Designing a minibinder against a GrpB family protein

The starting design is a helical minibinder of 64 residues, set against a GrpB family protein from Actinomycetes. Every structure and outcome here is a model's prediction, and nothing is measured in the laboratory.

Target sequence: MSTVEVVDWSPHWAEQFDEVAAVLREALAGIESAAVEHVGSTSVPGLAAKPILDIDVIVDGDDVPAAITALESVAYVHRGDLGVTGREAFFAPGDPRRHVYVCTAGTTNVRNHLAVRDTLRTHDDLRDAYASVKLALAADPEMDIDTYIAGKSAVLQQVLEGSGEFTAEELATIHRLNEPGPDAVTKR

Starting binder sequence: MTPEQIEKIKKSFLKYRLLLILEPSDWEDYLYKLAKKFPSGEEDKEAFDAYVQEIAEVIRKARS

The predicted pose of the binder on its target:
Amino acid sequence: MSTVEVVDWSPHWAEQFDEVAAVLREALAGIESAAVEHVGSTSVPGLAAKPILDIDVIVDGDDVPAAITALESVAYVHRGDLGVTGREAFFAPGDPRRHVYVCTAGTTNVRNHLAVRDTLRTHDDLRDAYASVKLALAADPEMDIDTYIAGKSAVLQQVLEGSGEFTAEELATIHRLNEPGPDAVTKR
Amino acid sequence: MTPEQIEKIKKSFLKYRLLLILEPSDWEDYLYKLAKKFPSGEEDKEAFDAYVQEIAEVIRKARS
């Protein structure tokens, strides 16, 4: 079995998000800046994805400590930023499998998550191209995560370009950061 | 973490800032892959999760 699992999109993911988000929004009710967003591939109808929800809790930076406390009040366990400034990770309680992040509004991380989601929701050709790339990569029984991530890079760049959210300079910078290092070029 | 482990992790590291930014969980999956590939010997869950955080900091410093 492949180490990367990709399955057909399921409408249950949207239902699961609604249920998870209701709990989060209630806990976050005292934080006016808070927005709970379904992001990642499970947020795009018709897009094959790993069957794990991705959820961004977006707050003003000053509200991050309060948002952490709110998530802890509903049994999430704070993990720190895991090396991504402006994005705090959590272990989520119970089901469904999900990644939940408390994110500072306006950061590049959040801009990119929303731009990718919104573009794929409105561009069937890009959505289908991205699904095809992921399914082809996941079909390799020896696929590993770094090869999988690198293989998606070109189609994700096209999605960012289609979003209309980034300047030519921003896109050029993102493209340069996406170029594999010397060792990655050999696809080992 | 030993200096030898740090160097092995650095050599394995690839810069996927776009992917980290675009697909929310790919960064986490990558960190856990590195922790399994270059294990610390820790079997306790809390120690293993702390080790994943250490790897993240090694990479953050290497990226800057």

The binder's second helix lies against nonpolar target residues, including I149, L156 and L160. The loop after it reaches target S41, Y130 and Y101, the third helix offers acidic side chains to target K50, R79 and K152, and the fourth rests near the target loop from D81 to T85. Each variant changes the binder and is compared with the baseline, the best design so far.

What happens with L18E, I21F and W27Y? The modelled interaction gets stronger, and this variant becomes the baseline. In the second helix, E18 gives up leucine's contact with target I174, while F21 leaves N109, N112 and H113 on the target to lie against V84. In the third helix, Y27 keeps tryptophan's hydrogen bond to the target's L82 backbone and its contact with V84. Two aromatic rings around that valine may suit it, but no single change can take the credit.

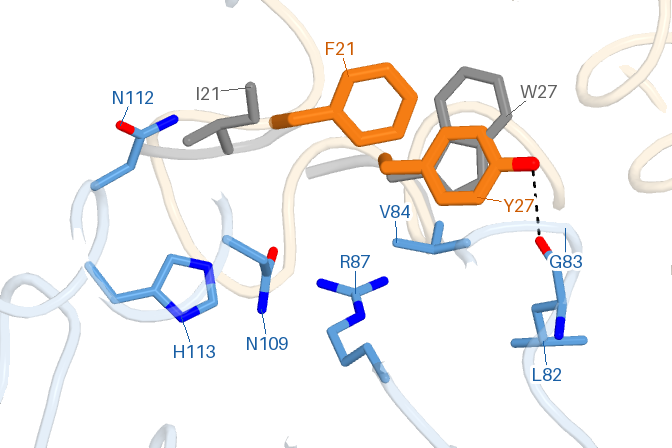
I21F and W27Y near target L82, V84 and H113, with old side chains gray, new ones orange and target residues blue. Only one of the repeated predictions is pictured each time, with dashes for its possible hydrogen bonds; the text follows the consensus of the predictions, so the two can differ.

How about R17V, Y30W and A56G? The modelled interaction weakens. Valine still touches target L177, and W30, in the third helix, gains a hydrogen bond to target D146, though binder K33 loses its packing there. Glycine only grazes target L82, where alanine rested. An added hydrogen bond does not guarantee a better design.

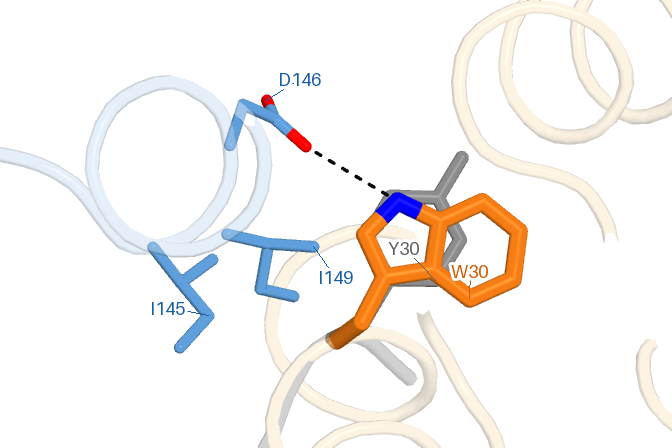
Y30W beside target I145, D146 and I149.

What do S12A, L22I and R60K do? They weaken the modelled interaction. Position 12 makes no lasting contact either way. Isoleucine at 22 keeps target L160 but loses L156, and lysine at 60, in the fourth helix, loses arginine's salt bridge to target D81 and hydrogen bond to T85. Even similar side chains differ in branching and hydrogen bonding, which may matter here.

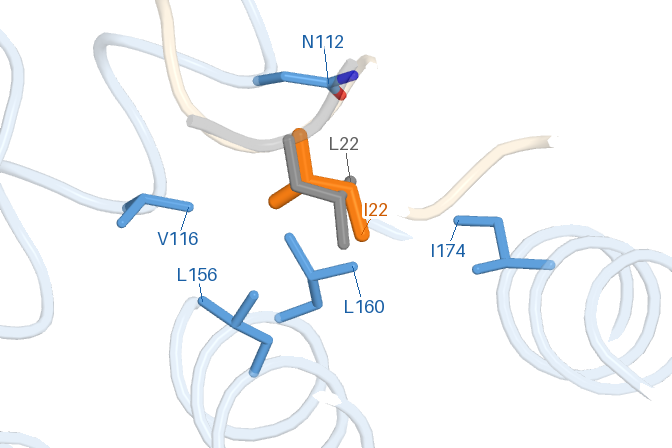
L22I near target V116, L156 and L160.

And L19Y, Y27R and Y30E? The modelled interaction is far weaker, with no reliable placement of the binder. In the baseline, L19 lies against target S153 and N178, and Y27 against V84. A bulkier ring at 19 or a charge beside that valine could be responsible, as could an acid at 30 near target D146.

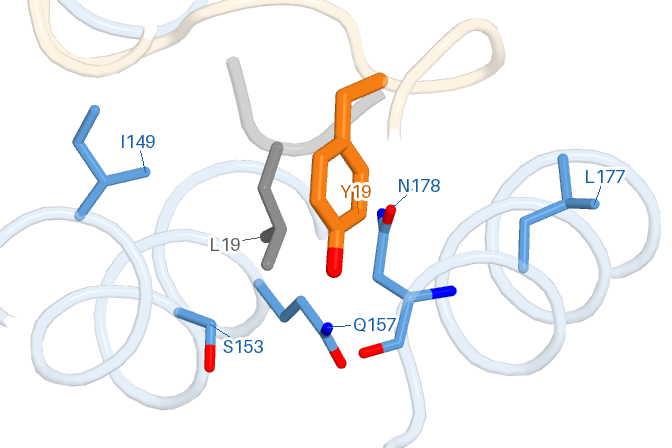
L19Y, overlaid on the baseline, near target I149, S153 and N178.

Suppose the changes are K11Q, L22M and E23Q? The modelled interaction becomes much weaker. Position 11 stays clear of the target, but M22 touches target I149 in place of L156 and L160. In the loop, Q23 loses glutamate's hydrogen bonds to target S41 and Y130. Those hydroxyls plausibly prefer a charged acceptor to a neutral amide.

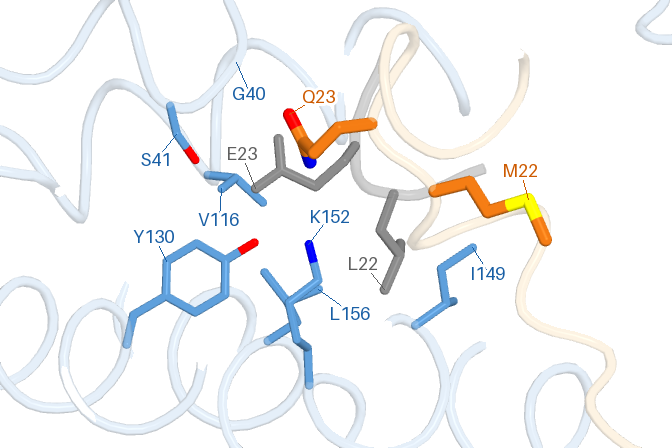
E23Q and L22M near target S41, Y130, I149 and L156.

Where do E18R, L22Y and E28K lead? To a far weaker modelled interaction, without a dependable pose. Binder E28 normally pairs with target R79 and hydrogen bonds to Y101, so lysine would bring like charges together. Tyrosine may also be too large for leucine's place against target L156 and L160.

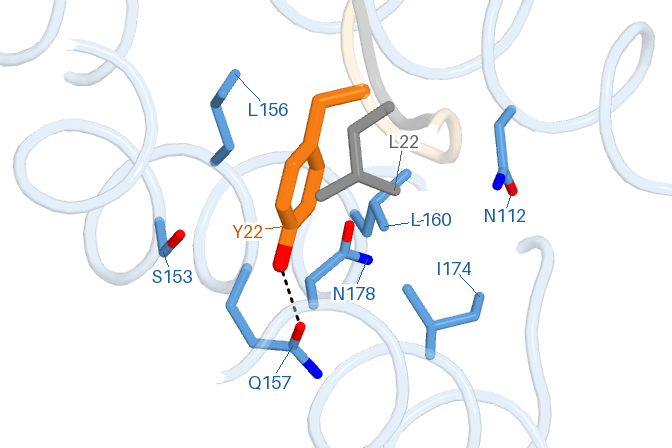
L22Y among target N112, L156, L160 and I174.

What about E28D and R63N? The modelled interaction is about as strong as before, and the baseline stays. The shorter acid at 28 trades target R79 for R87 and keeps the hydrogen bond to Y101, while position 63 loses only a glancing touch on target V84. With two arginines nearby, either acid seems able to find a partner.

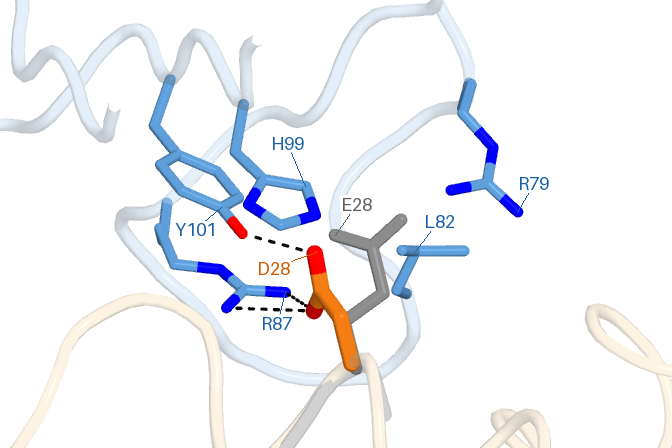
E28D near target R79, R87 and Y101.

What follows from Y16T, Y32N and A56V? The modelled interaction weakens sharply, and the binder shifts. T16, in the first helix, loses tyrosine's contacts with target D146 and A150, and N32, in the third, loses the hydrogen bond to target R79. V56 meets target G83 instead of L82. The two shorter side chains probably cannot span the gaps the tyrosines did.

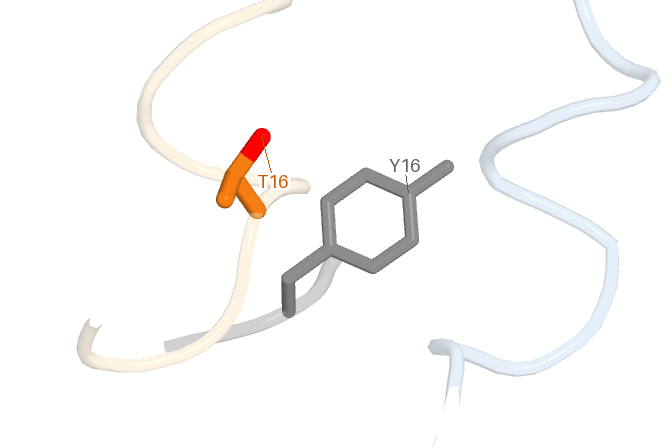
Y16T, with the two binders superimposed.

How do E18Y and L31R fare? The modelled interaction is much weaker, and no convincing pose emerges. The original residues only brush target L177 and L82, respectively, so lost contacts explain little. Arginine at 31 might disturb the binder's own packing, but that is conjecture.

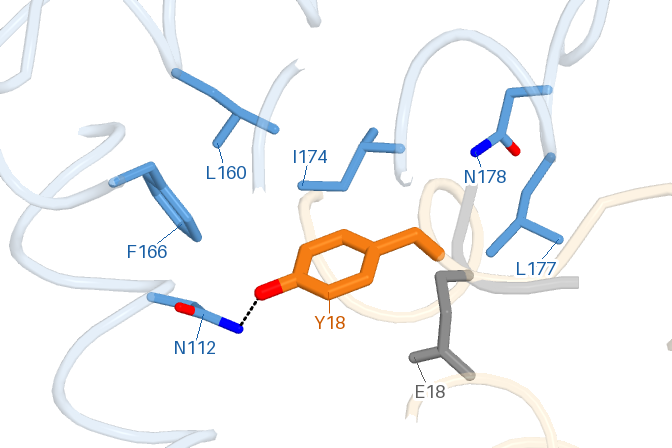
E18Y near target I174, L177 and N178.

Now, what of L20Y, D49A and A56E? A large weakening of the modelled interaction follows. Y20 keeps leucine's contact with target I149 and adds a hydrogen bond to D146, but binder Y16 loses that aspartate. In the fourth helix, A49 loses target F91, E56 lies against target L82 and G83, and binder Y32 also lets go of target R79. A charge against leucine may be costly.

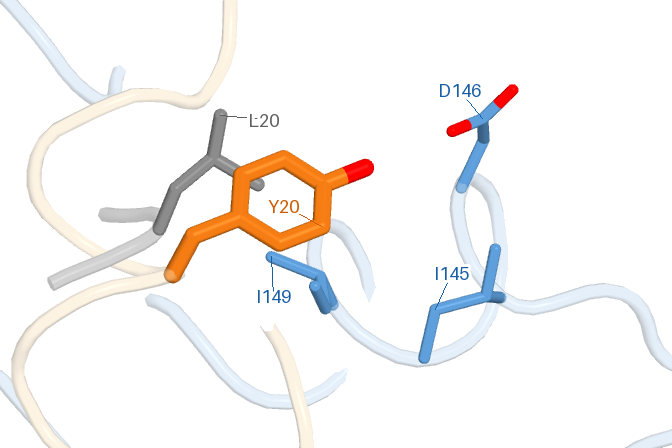
L20Y beside target I145, D146 and I149.

What comes of P24T, D26R and K33M? The modelled interaction gets far weaker, leaving the pose uncertain. Baseline P24 nestles against target V39, G40, D54 and H113, D26 pairs with target K50 and K152, and K33 with target D146. These changes remove a rigid loop residue, reverse one paired charge and erase another, and any of them could hurt.

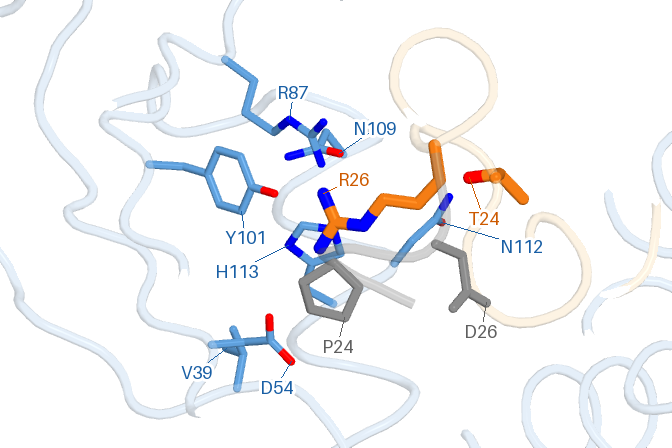
P24T and D26R, overlaid on the baseline, with target V39, D54, R87 and H113.

And if the changes are E18L and R60Y? The modelled interaction is again much weaker, and the binder moves. Neither new residue holds a steady contact, so arginine's links to target D81, G83 and T85 are gone. Since the starting design already has leucine at 18, the loss of R60 is the likelier cause.

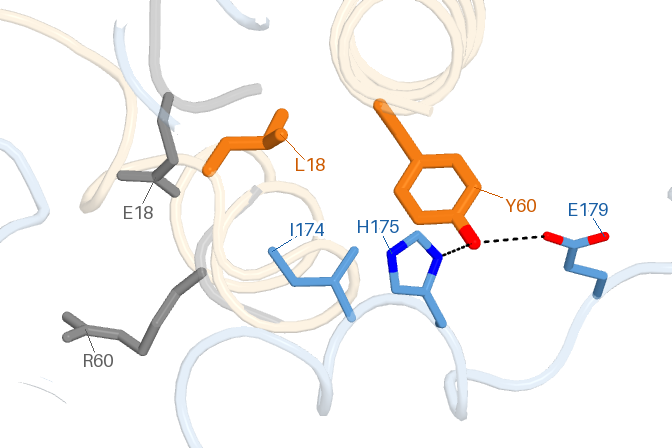
R60Y and E18L, with the binders superimposed and target I174, H175 and E179 drawn.

What happens with E23W, Y30L and D49E? The modelled interaction weakens greatly, and the binder has no trustworthy placement. Tryptophan is bulky and cannot accept glutamate's hydrogen bonds from target S41 and Y130. That makes it the main suspect, though the changes at 30, near target I149, and 49, against target F91, may contribute.

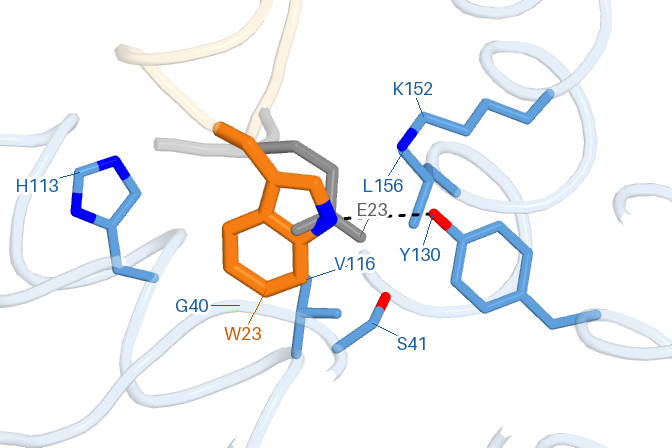
E23W near target S41, V116 and Y130.

How about F21E and R60I? Together they make the modelled interaction far weaker. E21 gains a backbone hydrogen bond to target H113 but abandons V84. I60 keeps target G83 yet cannot bond to D81 or T85. A ring is gone from a nonpolar contact and a charge from a polar one, both plausibly poor trades.

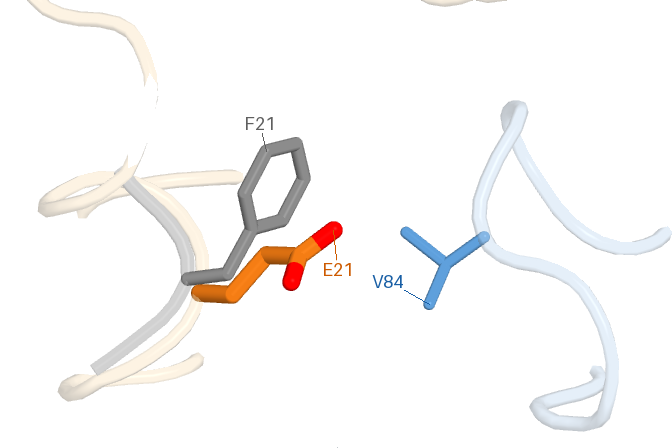
F21E beside target V84.

What do L14E and A56G do? The modelled interaction strengthens, and both changes enter the baseline. Position 14, in the first helix, has no steady target contact before or after, and G56 only skims target L82 and G83. Elsewhere, binder L19 gains target I149 and Y27 gains L82. Glycine may make room for that tyrosine, but the contacts do not settle the cause. A56G also appeared in a variant predicted to be weaker, so its companions evidently matter.

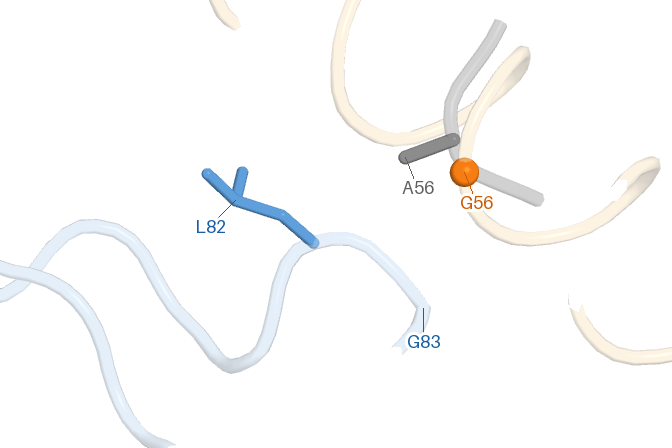
A56G beside target L82 and G83.

And F13Y, R17V and Q53E? The modelled interaction becomes much weaker, and the pose changes. Position 13 stays off the target, V17 loses target L177, and E53 loses faint contacts with target R79 and L82. Binder P24 slips from target V39 and G40, and binder E23 nears the like charge of target D54. These small local losses do not readily explain the movement.

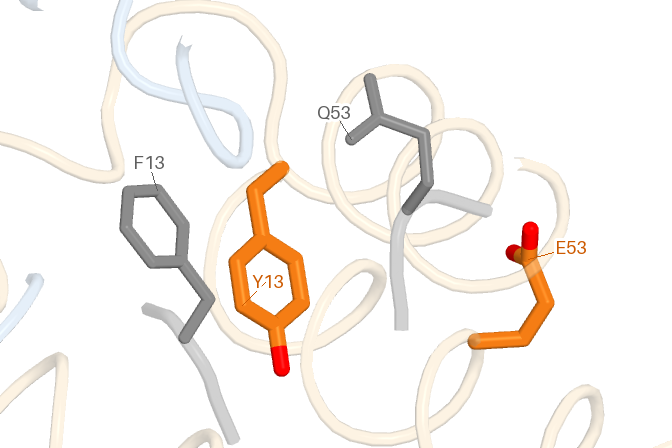
Q53E and F13Y, with the two binders superimposed.

The best design therefore carries L14E, L18E, I21F, W27Y and A56G. Its modelled interaction is far stronger than the starting design's, and its interface is predicted with confidence.

Final binder sequence: MTPEQIEKIKKSFEKYRELLFLEPSDYEDYLYKLAKKFPSGEEDKEAFDAYVQEIGEVIRKARS

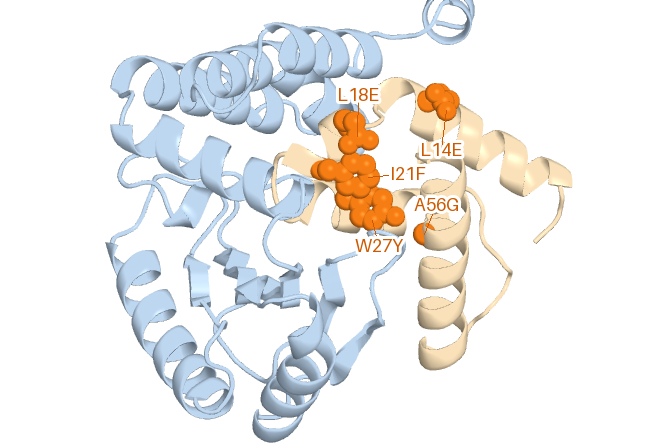
The final complex, with the target pale blue, the binder pale orange and side chains that differ from the start as orange spheres.

What does this target want from a binder? Bearing in mind that the changes came in groups, the predictions favor leucines at 19, 20 and 22 against the target's I149, L156 and L160, and aromatic rings at 21 and 27 against target V84. They favor glutamate at 23 for target S41 and Y130, followed by proline at 24. Acids at 26, 28 and 29 meet target K152, R79 and K50, with either acid tolerated at 28. K33 pairs with target D146, R60 serves target D81 and T85, and tyrosines at 16 and 32 reach target D146 and R79. Position 56 does best when small.

The predictions argue against reversing paired charges, replacing E23, L22 or R60 even with close relatives, and accepting a new hydrogen bond at the expense of established contacts.